Scientist: The target is peptide deformylase from Eubacteriales, an enzyme that removes the formyl group from newly made proteins.

Its sequence, possibly a single domain, is: MVRPIVKDKFLLSQKSAPADKNDLQTAQDMVETIAAHAEECVGMAANMIGVLKRIIVFQDLNRYIVMINPVIKWASPETYETNEGCLCHEGAKNVTRHEEIDVEFLDMRMKKCRVKYSGITAEIIQHEMDHLEGILI

The starting nanobody is: QVQLVESGGGLVQPGGRLRLSCAASGFDFSTAYMQWYRQSPGTERELVAAILARNGKTDYGDSVKGRFTISRDNAKTTVYLEMNSLKPEDTATYYCSAIQGSKIYWGRGTQVTVSS

Folding the sequences together gives this model.
Amino acid sequence: MVRPIVKDKFLLSQKSAPADKNDLQTAQDMVETIAAHAEECVGMAANMIGVLKRIIVFQDLNRYIVMINPVIKWASPETYETNEGCLCHEGAKNVTRHEEIDVEFLDMRMKKCRVKYSGITAEIIQHEMDHLEGILI
Amino acid sequence: QVQLVESGGGLVQPGGRLRLSCAASGFDFSTAYMQWYRQSPGTERELVAAILARNGKTDYGDSVKGRFTISRDNAKTTVYLEMNSLKPEDTATYYCSAIQGSKIYWGRGTQVTVSS
């Protein structure tokens, strides 16, 4: 189900709790919601649909990737500054990002995965993971 | 406020070449991830080429590798697509896009038609 985008800064500033198999419908709703906003959005955290669970979805090439309980296990010492915006607020903010990250997560089958990301995909993942910490970005 | 304006499209014969331009404004171009996509009628948009701001690293769709080259000019806030050895299957509307965080922006597109 496509869900409304949350703009409430109080809700968006809360930390998200771990997700489990009972949250898979939320993950499916996030896939449908990000697809409905494909002309303006390439990444989303669950708090953006009003659910404080540690789930992110993002576009990778021609498909959407869901990460449940993502954890950065390693991040490169090399960083850069960039400018990032989001659907949930106006404008863009300057942030510092790692060039490479190694991420451990569960997929939609609750199966453990660990993948290294670089480039724009790594940037998007770091952006969405900030939302899980209640960082307004 | 964000604008991406493509130009340089047109009709060209197979084996020909074109250069597309995308003039950008309304955002910090120097940090933006810039892309070219294309779409033919009845298909989904597909990634053609992309370029990272900070190190100029490029990526290409498999069907255009070796034939197309993406580049950027930060002083002119413009991204380019050099298209060589054009084929009829390259016929599409070509779109410029920019990614900043979770936001993506699109231009209106420019038509490229490769026909004998």
């Amino acid at each position: 189900m496509v869900r409304p985008i949350v703009k409430d800064k109080f809700l968006l500033s809360q930390k998200s709790a771990p997700a489990d198999k009972n949250d898979l419908q939320t993950a499916q709703d996030m896939v449908e919601t990000i697809a409905a906003h494909a002309e303006e959005c390439v990444g989303m955290a669950a708090n953006m649909i009003g659910v404080l669970k540690r789930i992110i979805v993002f576009q990778d090439l021609n498909r959407y990737i869901v990460m449940i309980n993502p954890v950065i296990k390693w991040a490169s010492p090399e960083t850069y500054e960039t400018n990032e915006g989001c659907l949930c607020h106006e404008g863009a903010k300057n942030v510092t990002r790692h060039e490479e990250i190694d991420v451990e997560f569960l997929d939609m089958r609750m199966k453990k995965c660990r993948v290294k990301y670089s480039g724009i995909t790594a940037e998007i993942i770091q952006h969405e993971m900030d939302h899980l910490e209640g960082i307004l970005i | 406020q964000v604008q991406l304006v493509e130009s340089g499209g047109g009709l060209v014969q197979p084996g020909g070449r074109l250069r597309l331009s995308c003039a950008a404004s309304g955002f910090d171009f120097s940090t933006a991830y810039m892309q070219w996509y294309r779409q033919s009628p009845g298909t989904e948009r597909e990634l053609v080429a992309a370029i990272l701001a900070r190190n100029g690293k490029t990526d290409y769709g498999d069907s255009v590798k070796g034939r197309f080259t993406i580049s950027r000019d930060n002083a002119k806030t413009t991204v380019y697509l050099e298209m060589n050895s054009l084929k009829p299957e390259d016929t599409a509307t070509y779109y410029c896009s920019a990614i900043q965080g979770s936001k993506i922006y699109w231009g209106r597109g420019t038509q490229v038609t490769v026909s004998s």

Where does it sit?

Colleague: Numbering each chain sequentially, the site spans the target's loop around Glu39 to Val42, the strand from Tyr80 to Gly85 and the helix carrying Ile120 to Glu128. The binder meets it mainly through CDR3. All structures and outcomes here are predicted, and none is measured.

Scientist: The first candidate is G101F. What happens when this CDR3 glycine, which only grazes the target's Val42, strand and helix, becomes phenylalanine?

Colleague: Computed binding goes down sharply, and no reliable pose emerges. The ring is probably too large for the space between strand and helix.

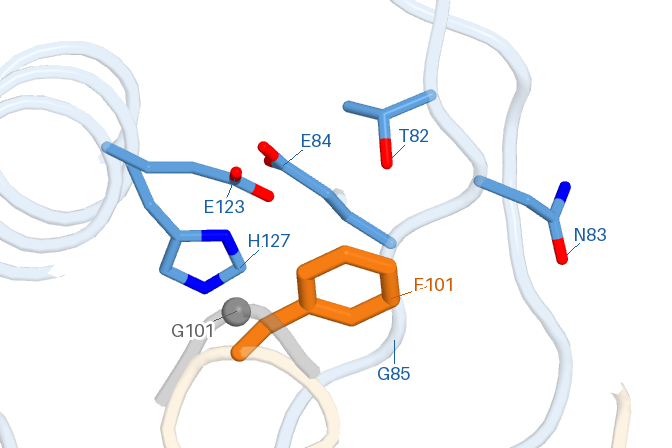
G101F near the target's Asn83, Glu84, Gly85, Glu123 and His127, with the old side chain gray, the new one orange and target residues blue. These views use one predicted model apiece and draw its polar contacts as dashes; the description keeps to bonds found in a majority of the models.

Scientist: What about R54K with S102F? In CDR2, Arg54 lies against the target's Tyr80 and forms a salt bridge with Glu99. In CDR3, Ser102 pairs its backbone with the target's Val42 and Gly85 and hydrogen-bonds to His127.

Colleague: Computed binding goes far down, with no trustworthy placement. Phenylalanine may crowd the serine's tight polar niche, though the lysine could contribute too.

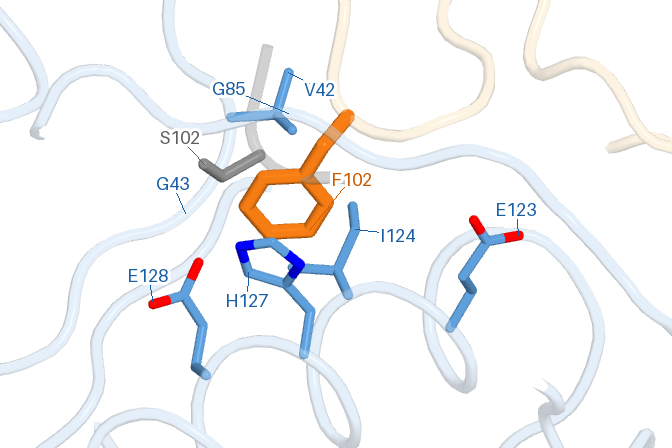
S102F with the target's Val42, Gly43, Gly85, His127 and Glu128.

Scientist: Tyr33 in CDR1 rests on the target's Ile120. How does Y33H fare?

Colleague: Computed binding stays about level, so the baseline stands. His33 keeps the Ile120 contact and adds a hydrogen bond to the target's Glu123, while the binder's Asp28 loses touch with Asn83. One ring seems able to substitute for the other.

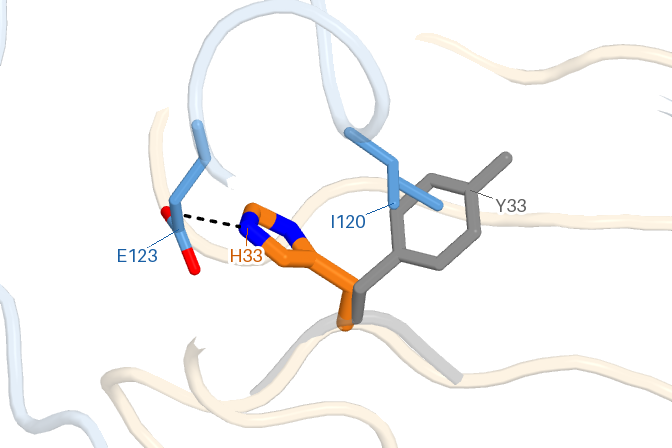
Y33H beside the target's Ile120 and Glu123.

Scientist: Next come Q100L and G101R, both in CDR3. Gln100 hydrogen-bonds to the target's Asn83 and, through its backbone, to Gly85, while Gly101 makes only glancing contact.

Colleague: Computed binding goes down steeply, and the pose is uncertain. Leucine cannot form a side-chain hydrogen bond, and arginine may be too long despite the nearby glutamates. Either could be responsible.

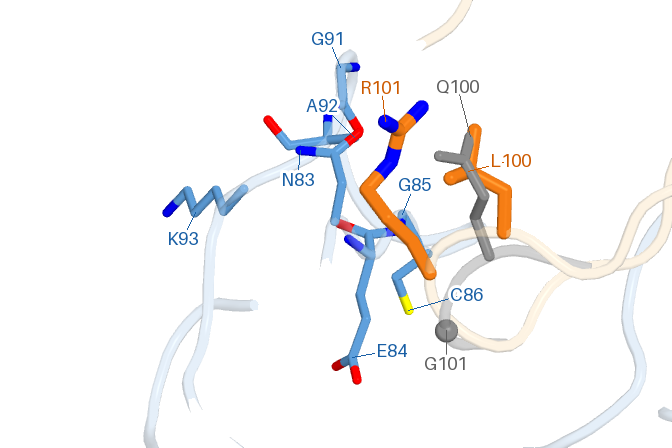
Q100L and G101R laid onto the baseline pose, near the target's Asn83, Glu84, Gly85 and Cys86.

Scientist: And G101V with K103R? Besides that glycine, this replaces CDR3's Lys103, which leans on the target's Gly85 and Cys86.

Colleague: Computed binding goes up, and both changes enter the baseline. Val101 nestles against the target's Glu84, Ile120, Glu123, Ile124 and His127, and takes over the Gly85 backbone bond from Gln100. Arg103 hydrogen-bonds to the backbone of Cys86, and the binder's Ser102 gains a bond to Glu128. Valine plausibly fills a small hollow, but the two changes' contributions cannot be separated.

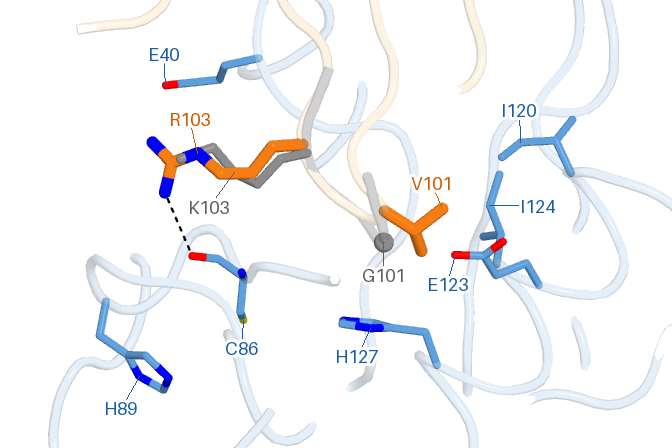
G101V and K103R with the target's Cys86, Ile120, Glu123, Ile124 and His127.

Scientist: Now take T31D with S102D. Thr31 in CDR1 touches the target's Thr82, and Ser102 hydrogen-bonds to His127 and Glu128.

Colleague: With this pair, computed binding goes down. Asp31 only brushes the strand. Asp102 keeps the backbone pairing but loses both of those hydrogen bonds and puts a negative charge beside Glu128. Repulsion is a likely cost, possibly alongside the looser CDR1 contact.

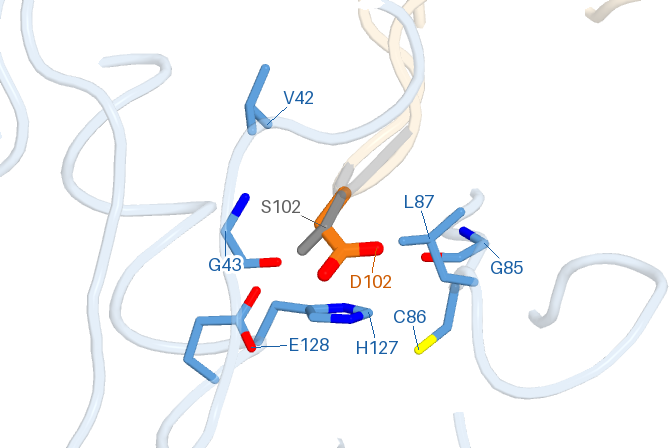
S102D among the target's Val42, Gly85, His127 and Glu128.

Scientist: Suppose Y33F accompanies S102F, altering the tyrosine on the target's Ile120 and that same hydrogen-bonding serine?

Colleague: Computed binding goes down heavily, without a dependable pose. Both candidates containing Phe102 behave this way, which makes it the likelier cause. The effect of removing Tyr33's hydroxyl remains unknown.

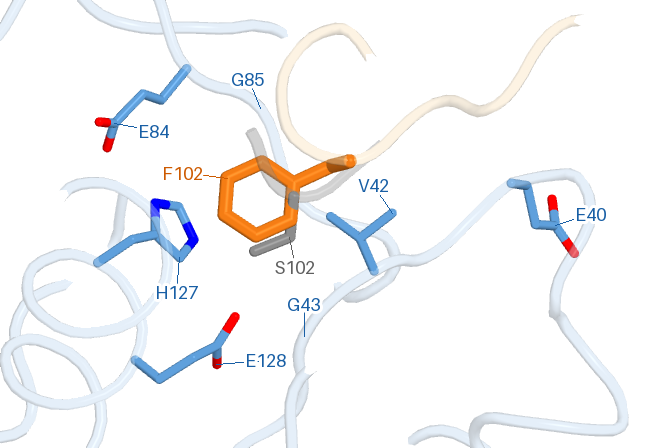
S102F with the target's Val42, Gly43, Gly85, His127 and Glu128.

Scientist: What of Q100H and V101T? Gln100 bonds to the target's Asn83, and Val101 sits between strand and helix.

Colleague: Down goes computed binding, by a wide margin, and the binder has no clear placement. Threonine resembles valine in shape but brings a hydroxyl into a partly hydrophobic spot. Histidine might also fail to reproduce the Asn83 bond.

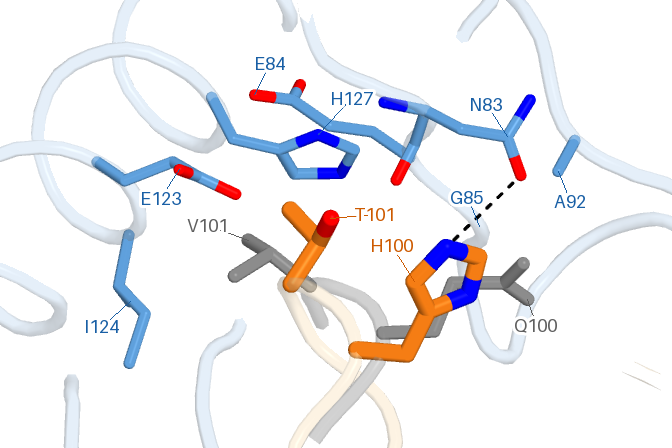
Q100H and V101T near the target's Asn83, Glu84, Glu123, Ile124 and His127.

Scientist: How about V101E alone? The valine's target neighbours include Glu84, Glu123 and Ile124.

Colleague: Computed binding goes down drastically, again with no reliable pose. Burying a carboxylate between two glutamates probably costs both lost hydration and charge repulsion.

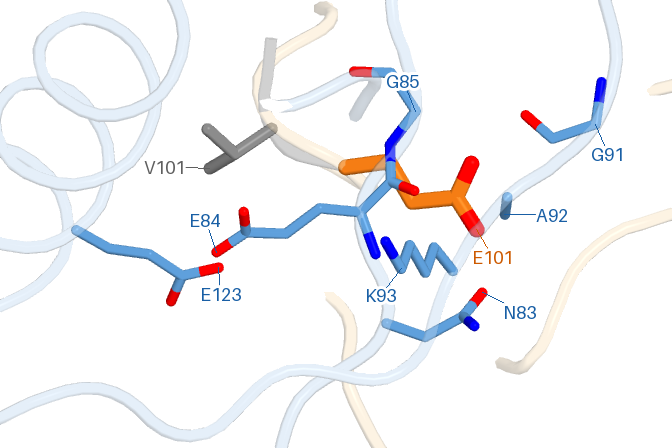
V101E laid onto the baseline pose, near the target's Asn83, Glu84, Gly85 and Glu123.

Scientist: Leu52 in CDR2 has no consistent contact with the target. What does L52W do?

Colleague: Computed binding goes up sharply, and this becomes the baseline. Trp52 lies against the target's Tyr80, Gly119 and Ile120. Its broad ring apparently covers a hydrophobic patch that leucine cannot reliably reach, and as the only change it earns the credit.

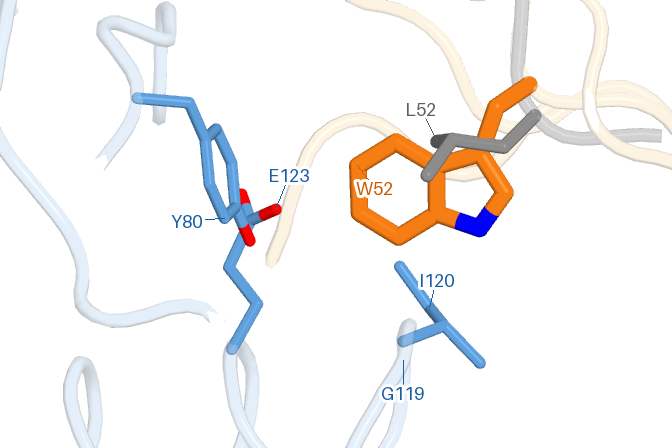
L52W with the target's Tyr80, Gly119, Ile120 and Glu123.

Scientist: Then there is W52I with V101S, replacing the tryptophan on that patch and the valine against the target's strand and helix.

Colleague: Computed binding goes a long way down. Ile52 hardly reaches Gly119. Ser101 touches Glu84 and His127 but gives up Glu123, Ile124 and the Gly85 backbone bond, and the binder's Ser102 loses its bond to Glu128. Both smaller side chains probably leave space unfilled.

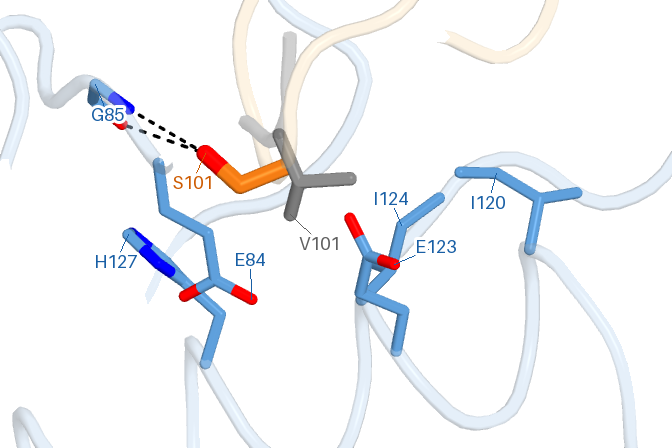
V101S with the target's Glu84, Gly85, Glu123, Ile124 and His127.

Scientist: What about R54K with R103T? Arg54 contacts the target's Tyr80 and Glu99, while Arg103 here hydrogen-bonds to the backbone of Cys86 and His89.

Colleague: For this candidate, computed binding goes down markedly. Lys54 stays on Tyr80 without the salt bridge, and Thr103 merely skims the target. Arginine's reach and hydrogen-bond donors may matter at either position or both.

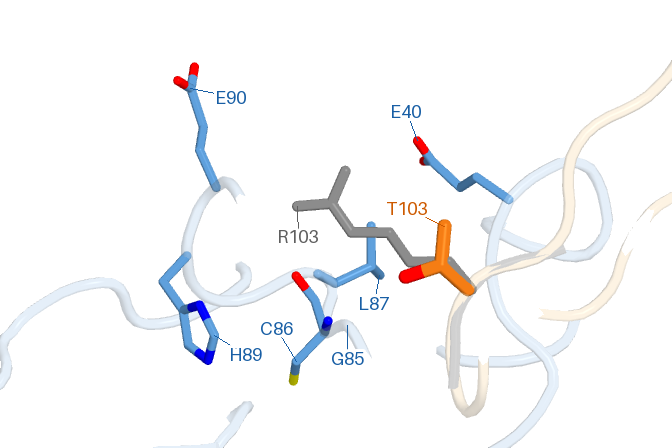
R103T near the target's Glu40, Gly85, Cys86, Leu87 and His89.

Scientist: I99M and I104L are both in CDR3. Ile99 touches the target's Val42 and Ile120. Ile104 lies along Glu40, Cys41 and Val42, with a backbone bond to Glu40.

Colleague: Computed binding goes up, and the baseline takes both. Met99 keeps those contacts and extends to Ile124. Leu104 trades Cys41 for Glu39 while preserving the backbone bond. The binder's Gln100 also settles against Glu84, and its framework Trp106 bonds to the backbone of Glu39. The reshaped hydrophobic side chains seem to seat the loop better, though neither is tested alone.

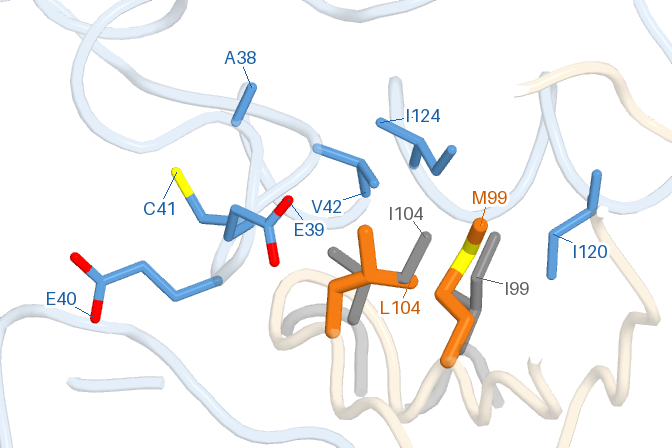
I99M and I104L with the target's Glu39, Glu40, Val42, Ile120 and Ile124.

Scientist: And D28Y with M99I? Asp28 in CDR1 touches the target's Asn83, and Met99 spans Val42, Ile120 and Ile124.

Colleague: Here computed binding goes down. Tyr28 adds contact with Thr82, but Ile99 retains only Ile120. The binder's Trp52 slips off Ile120, and Gln100 shifts its bond to the backbone of Asn83. This fits a benefit from methionine's reach, although the tyrosine could be displacing the binder.

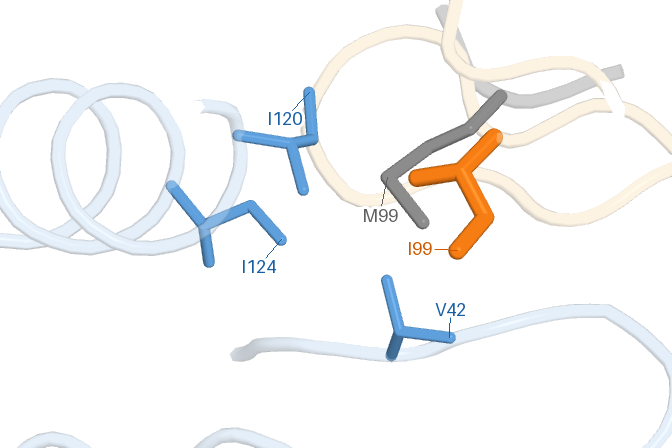
M99I with the target's Val42, Ile120 and Ile124.

Scientist: What does Y33N do, given that Tyr33 still rests on the target's Ile120?

Colleague: Computed binding goes down severely, and no convincing pose appears. Asparagine is polar like histidine but lacks a ring, which suggests that a flat surface matters here.

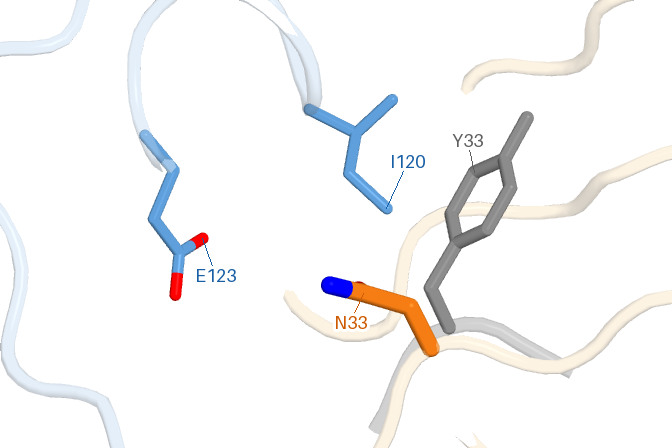
Y33N near the target's Ile120 and Glu123.

Scientist: And Y33S, at that same Ile120 contact?

Colleague: Computed binding goes far down. Ser33 still touches Ile120, while the binder's Arg103 loses contact with Cys86. Those contacts alone do not explain so large a drop, but a ring may cover Ile120 more fully or brace the neighbouring loops.

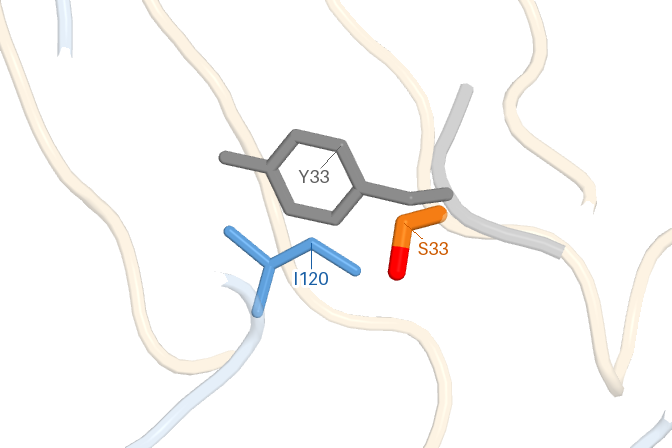
Y33S beside the target's Ile120.

Scientist: Which design comes out best overall?

Colleague: The one carrying L52W, I99M, G101V, K103R and I104L. Its computed binding is far above the start's, and its interface is predicted with confidence.

Its sequence is: QVQLVESGGGLVQPGGRLRLSCAASGFDFSTAYMQWYRQSPGTERELVAAIWARNGKTDYGDSVKGRFTISRDNAKTTVYLEMNSLKPEDTATYYCSAMQVSRLYWGRGTQVTVSS

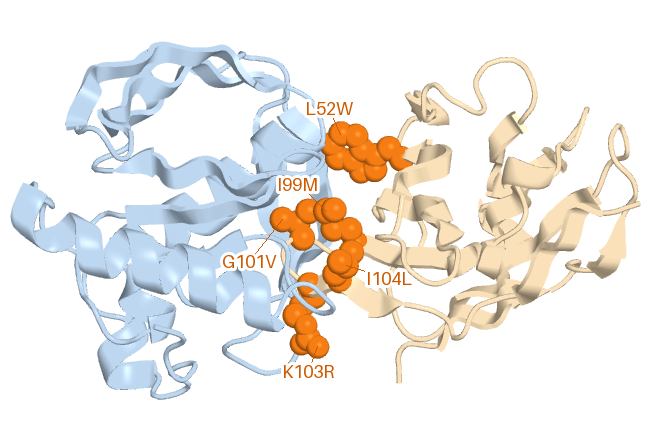
The final complex, with the target pale blue, the binder pale orange and side chains that differ from the start as orange spheres.

Scientist: So what does this target want from a binder?

Colleague: The predictions favor a CDR3 whose backbone pairs with the target's Glu40, Val42 and Gly85. Within that loop, they favor compact, nonpolar Val101 between strand and helix, and small, neutral Ser102 bonding to Glu128. Met99 and Leu104 supply hydrophobic contact around the target's Val42, Gln100 bonds to Asn83, and Arg103 lies along Gly85 to Leu87, though these preferences come from paired changes.

Outside CDR3, the clearest predicted gain is Trp52 covering the target's Tyr80, Gly119 and Ile120. The predictions also favor a ring at binder position 33, tyrosine or histidine, and the best design keeps salt bridges from Arg54 to the target's Glu99 and from framework Arg45 to Glu39. They argue against bulky, charged or polar side chains at 101, bulk or negative charge at 102, and small polar residues at 33.